# Fitting a Nanobody to a HicA Toxin

The surface this nanobody covers combines β-strands, their neighboring loops and a helix bearing aromatic and basic side chains. It belongs to a HicA family toxin from a type II toxin-antitoxin system of Campylobacterota.

Target sequence: MSKKEKLLQAMKNNPKDVRFEDLKKLLISHGYQVNNTGGSHWVFRKDGCSDEVIPYKKPVKAYYVIRALKSLGVYDEE

Starting nanobody: QVQLQESGGGLVQPGGSLRLSCAASGDISKIDMMGWYRQSPGKQRELVATIDEDGDANHVYSVKGRFTISRENAKNAWYLQMNSLKPEDTGVYYCHARQPFSPASWGQGTQVTVSS

All structures and outcomes here are computed predictions, not assay results. Numbering runs sequentially along each chain, without an antibody scheme. Each candidate changes the parent sequence, meaning the best binder so far.

## CDR2 and CDR3 of the binder

The first candidate combines D56→Y in CDR2 with P100→D in CDR3 and is inferior by the score. Neither it nor the starting nanobody can be placed reliably on the target, so contacts cannot explain the result.

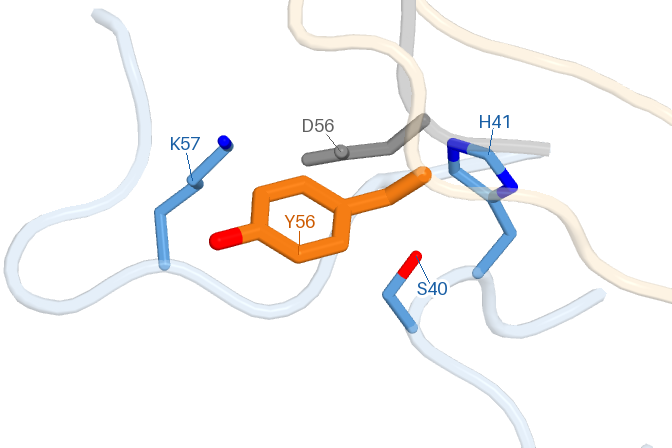
D56→Y, with the old side chain gray, the new one orange, and target S40, H41 and K57 blue. Here and below, any dashes link polar atoms that lie close in one sampled model; the description keeps to bonds found in a majority of the models.

Together, T50→D, D52→E and E53→L in CDR2 are predicted to weaken binding. They redistribute the loop's negative charge, but its placement remains uncertain.

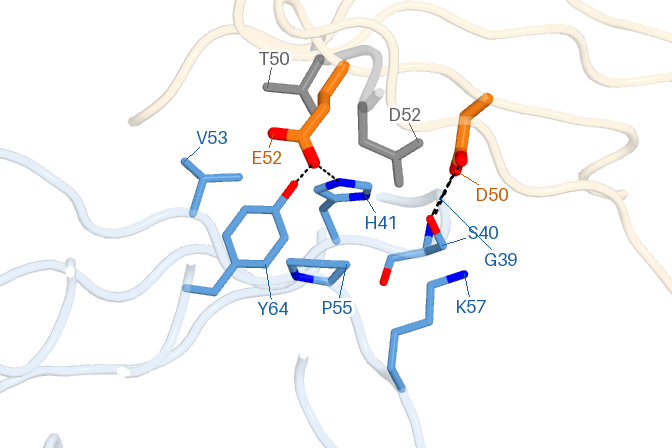
T50→D and D52→E, with target residues including H41, V53, P55 and K57.

The calculation disfavors D54→N, D56→Y and Q99→L as a set. Acidic groups leave CDR2 and CDR3 becomes more hydrophobic, again without a dependable structure to interpret.

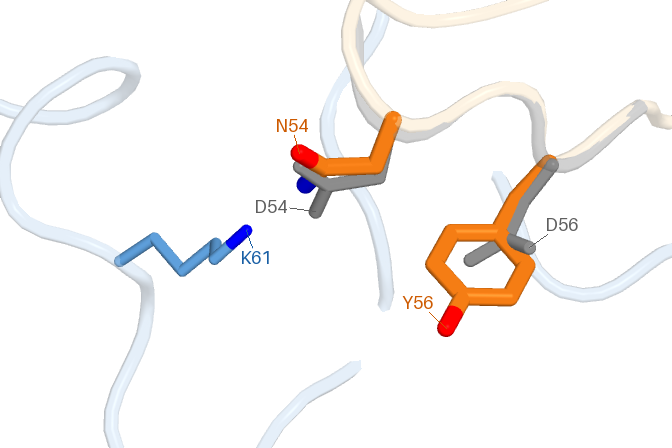
D54→N and D56→Y near target K61, with the old binder laid onto the new pose.

D56→Q alone is inferior by the score. An amide replaces a carboxylate, so the charge may be useful, although no trustworthy contacts confirm this.

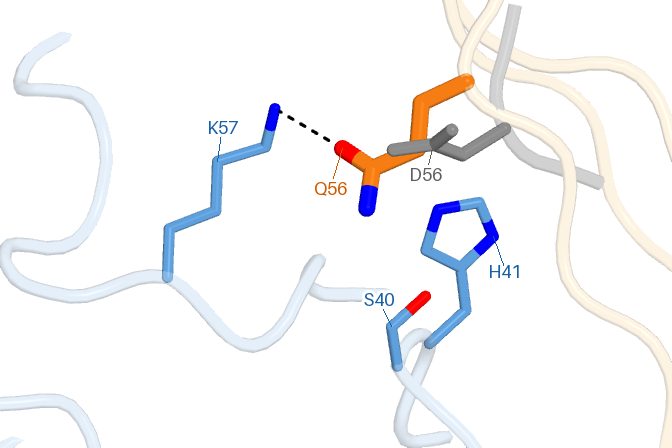
D56→Q with target S40, H41 and K57.

E53→Y is predicted to weaken binding. It trades an acid for a bulky ring, whose partners on the target are unresolved.

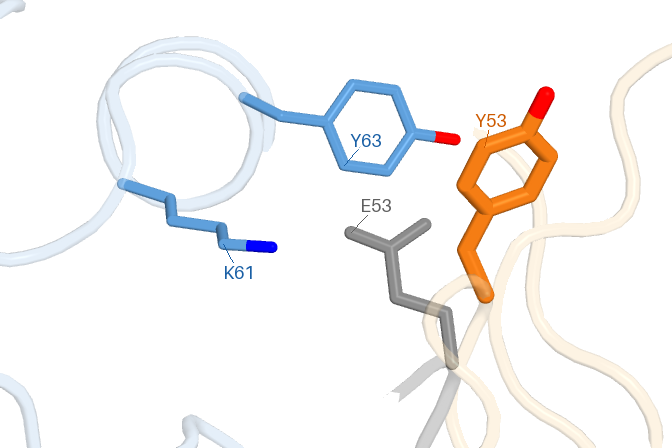
E53→Y with target K61 and Y63.

T50→K is disfavored by the calculation. Lysine's length or charge could be responsible, but the modelled complex is too uncertain to say.

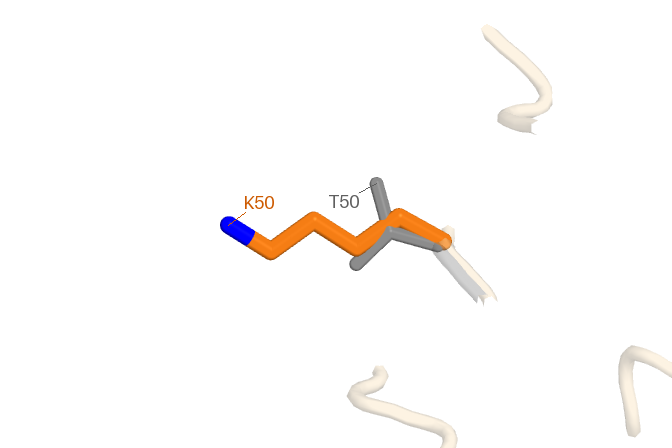
T50→K, with the old binder laid onto the new pose and no target residue close enough to draw.

P100→K is superior by the score and gives the new parent sequence. The nanobody now adopts a well-defined position, with K100 against target Y63. Lysine's methylene chain can lie along an aromatic ring, and removing proline may also free the CDR3 backbone to fit the helix.

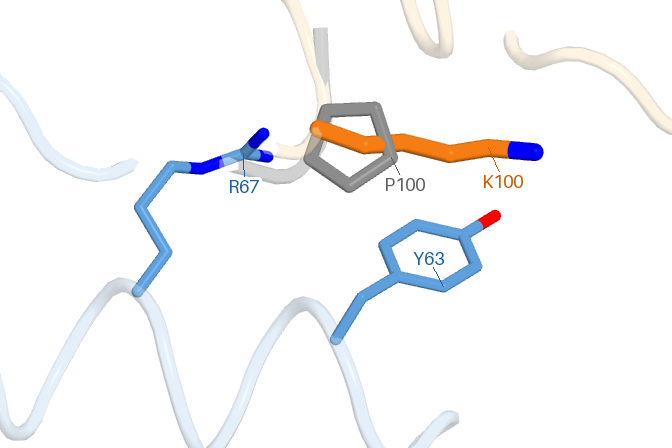
P100→K with target Y63 and R67.

## The target's glycine loop, strands and helix

D32→I and M33→V in CDR1, with N58→L in CDR2, are predicted to weaken binding greatly. In the parent sequence, binder D32 forms a salt bridge with target R67, and binder M33 rests against target H41, V53, P55 and Y64. Binder N58 hydrogen-bonds to target T37 and the backbone of G39 and S40, which a leucine side chain cannot do. The candidate no longer docks reliably. Lost polar contacts are a plausible cause, though no single change can be blamed.

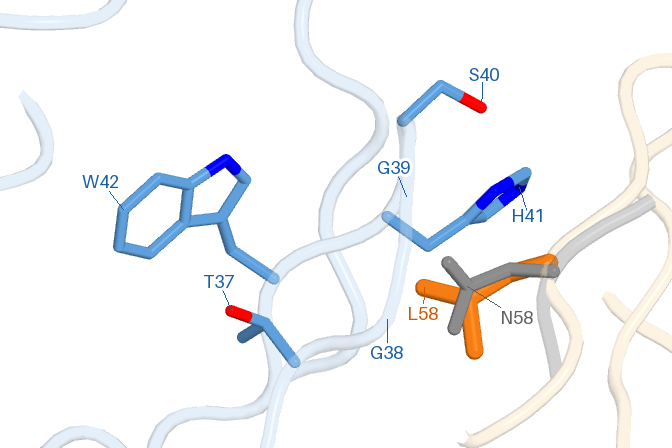
N58→L beside the target segment from T37 to W42.

The calculation favors R98→Q in CDR3, and the change is kept. Arginine hydrogen-bonds to the backbone of target D51, whereas glutamine bonds to that of V53 and also lies against target R67. Removing a positive charge near R67 probably eases repulsion. Elsewhere, binder D32 settles against target Y64 as binder M33 leaves it, and binder F101 meets target Y63.

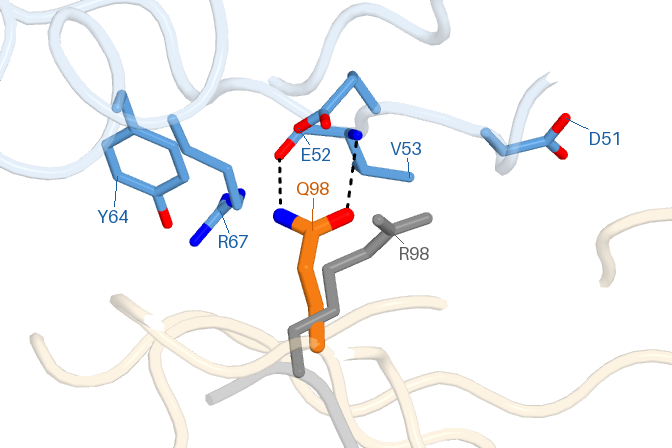
R98→Q with target D51, E52, V53, Y64 and R67.

The candidate carrying D32→A, N58→D and A104→S is predicted to strengthen binding and becomes the parent sequence. Binder A32 gives up the salt bridge to target R67 and a side-chain hydrogen bond to Y64, but keeps its backbone bond to Y64 and its contact with Y63 and Y64. Binder D58 retains asparagine's hydrogen bonds and adds the backbone of target H41. Target R67 gains new partners in binder S104 and the backbone of binder S102. The credit cannot be divided among these changes.

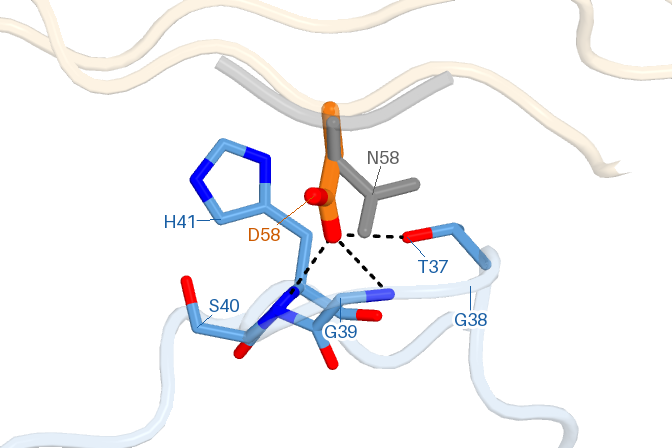
N58→D with target T37, G38, G39, S40 and H41.

D58→T is about level by the score, so the parent sequence stays. Threonine keeps the hydrogen bonds to the backbone of target S40 and H41, and touches T37 and G39 without bonding to them. A negative charge therefore seems dispensable here.

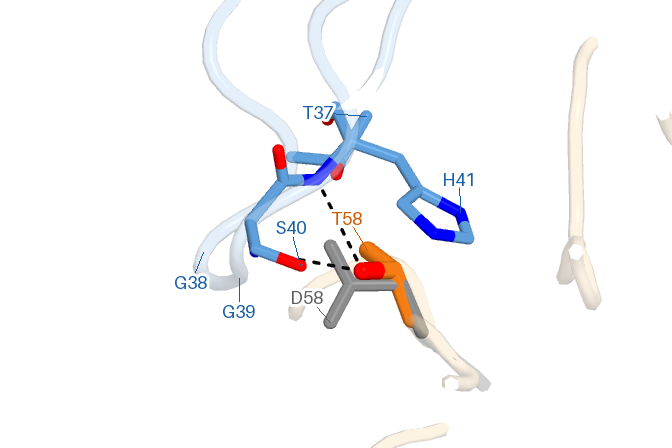
D58→T beside the target segment from T37 to H41.

## CDR3 along the target helix

D56→E, Q98→H and F101→S together are strongly disfavored by the calculation. Binder E56 preserves the salt bridge to target K57. Binder H98 engages target Y64 and R67 but loses the bond to the V53 backbone. Binder S101 makes no lasting contact where phenylalanine covers target Y63 and I66. The losses in CDR3 are the likelier cause, although they are not isolated.

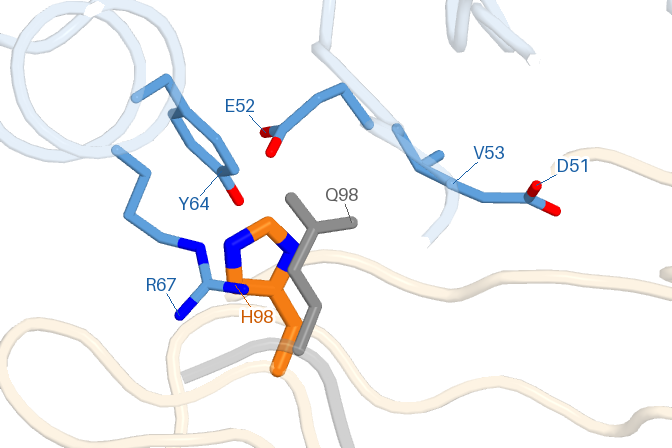
Q98→H with target D51, E52, V53, Y64 and R67.

F101→L leaves predicted binding essentially unchanged and is not adopted. Leucine loses target Y63 but stays against I66, suggesting that hydrophobic bulk matters more here than aromaticity.

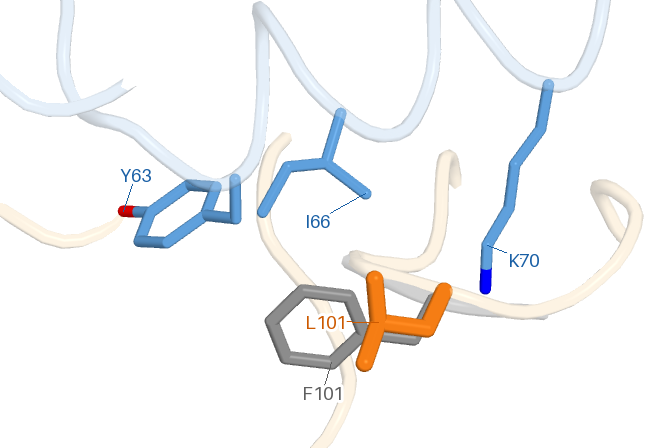
F101→L with target Y63, I66 and K70.

The pairing of D52→S with S104→H is inferior by the score. Binder D52 lies against target H41 and pairs with K57, while serine only grazes H41 and Y64. Binder D56 also loses its salt bridge to target K57. Binder H104 trades the hydrogen bond to target R67 for bonds to target E52 and the D51 backbone, apparently too little to compensate.

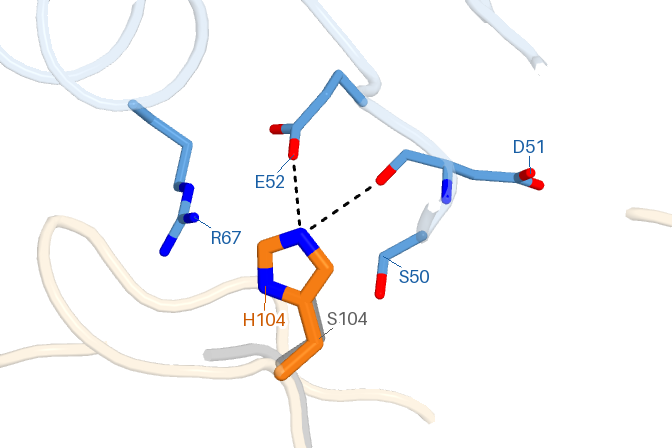
S104→H with target S50, D51, E52 and R67.

H59→Y with S104→F is predicted to weaken binding. Either residue at binder position 59 only brushes target T37. Binder F104 leans on target S50 and R67 but cannot reproduce serine's hydrogen bond to R67, which may account for the decline.

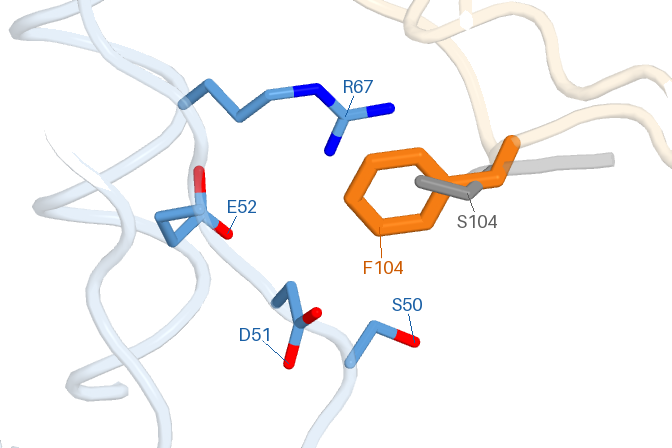
S104→F with target S50, D51, E52 and R67.

## CDR1 and CDR2 across the target's strands and loops

M33→I with E53→D is favored by the calculation, and both changes enter the parent sequence. Binder I33 loses target H41 but keeps V53, P55 and Y64, a hydrophobic patch suited to a compact branched chain. Binder D53 preserves the hydrogen bond to target Y63 and adds a salt bridge to K61. Binder T50, D52 and K64 gain contacts with target V53, P55 and T37, respectively, although D52 loses its salt bridge to target K57. The benefit may come from this broader resettling.

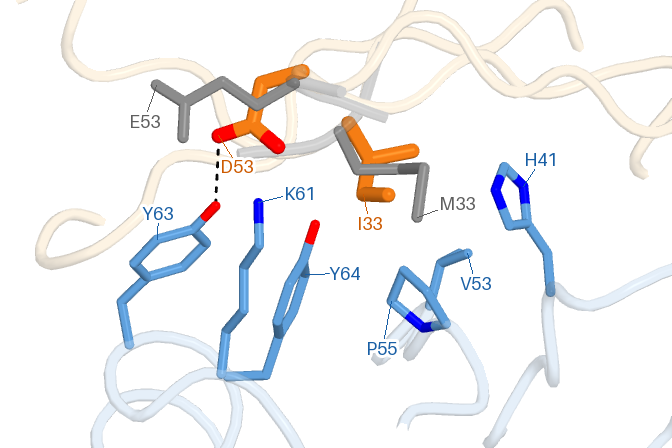
M33→I and E53→D with target H41, V53, P55, K61, Y63 and Y64.

I33→L with D53→M is inferior by the score. Leucine keeps target V53 and P55 but misses Y64, and methionine forfeits the polar bonds to target K61 and Y63. Binder D52 regains target K57 while releasing H41. Altered shape, lost charge or both could explain the outcome.

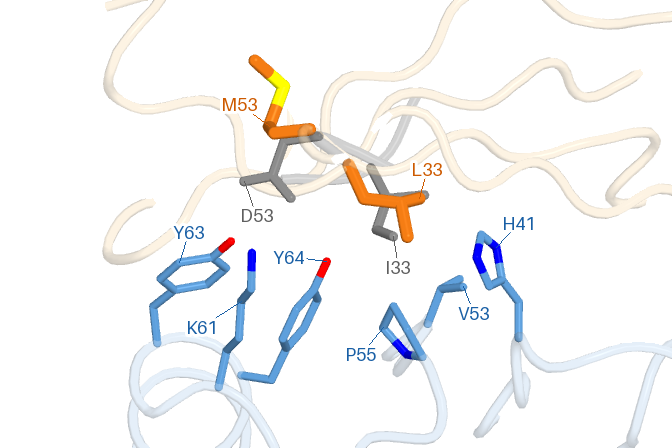
I33→L and D53→M with target H41, V53, P55, K61, Y63 and Y64.

The calculation disfavors D58→S combined with Q99→S. Binder position 99 bonds to target R67 through its backbone, and that bond survives. Binder S58 holds target H41 but loses G39 and the S40 backbone, so serine may be too small to span the loop. Binder Y37 and T50 also lose their close fit against target D51 and V53, respectively.

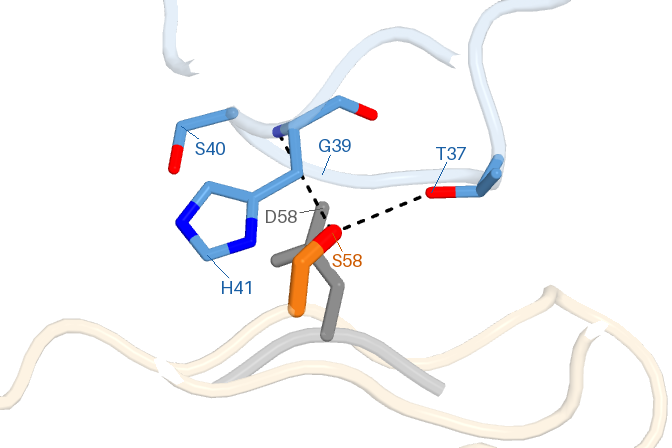
D58→S with target T37, G39, S40 and H41.

## The whole interface

The best design carries D32→A, M33→I, E53→D, N58→D, R98→Q, P100→K and A104→S. It is far superior to the starting nanobody by the score, and its interface is predicted with confidence.

Final sequence: QVQLQESGGGLVQPGGSLRLSCAASGDISKIAIMGWYRQSPGKQRELVATIDDDGDADHVYSVKGRFTISRENAKNAWYLQMNSLKPEDTGVYYCHAQQKFSPSSWGQGTQVTVSS

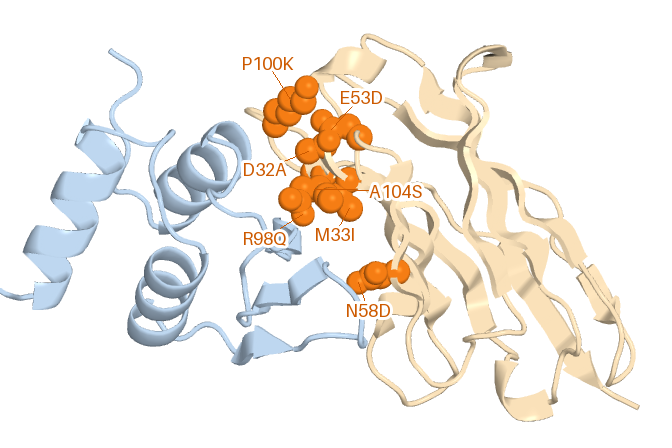
The final complex, with the target pale blue, the binder pale orange and the side chains that differ from the start as orange spheres.

The predictions favor a binder with compact nonpolar residues in CDR1: alanine at 32 against target Y63 and Y64, and isoleucine at 33 against target V53, P55 and Y64. They also favor an acidic CDR2, where binder D53, D54 and D56 meet the target lysines K57 and K61, while binder T50 and D52 hydrogen-bond to target H41. At binder position 58, aspartate or threonine can bond to the backbone of target S40 and H41.

In CDR3, the preferred pattern is neutral glutamine at 98 for the target V53 backbone, lysine at 100 against target Y63, phenylalanine or leucine at 101 against target I66, and serine at 104 for target R67.

Single changes argue against lysine at binder position 50, tyrosine at 53, glutamine at 56, arginine at 98 and proline at 100. Combined changes suggest, less firmly, avoiding the loss of aspartate at 52 to 54, leucine or serine at 58, a small polar residue at 101 and bulky rings at 104.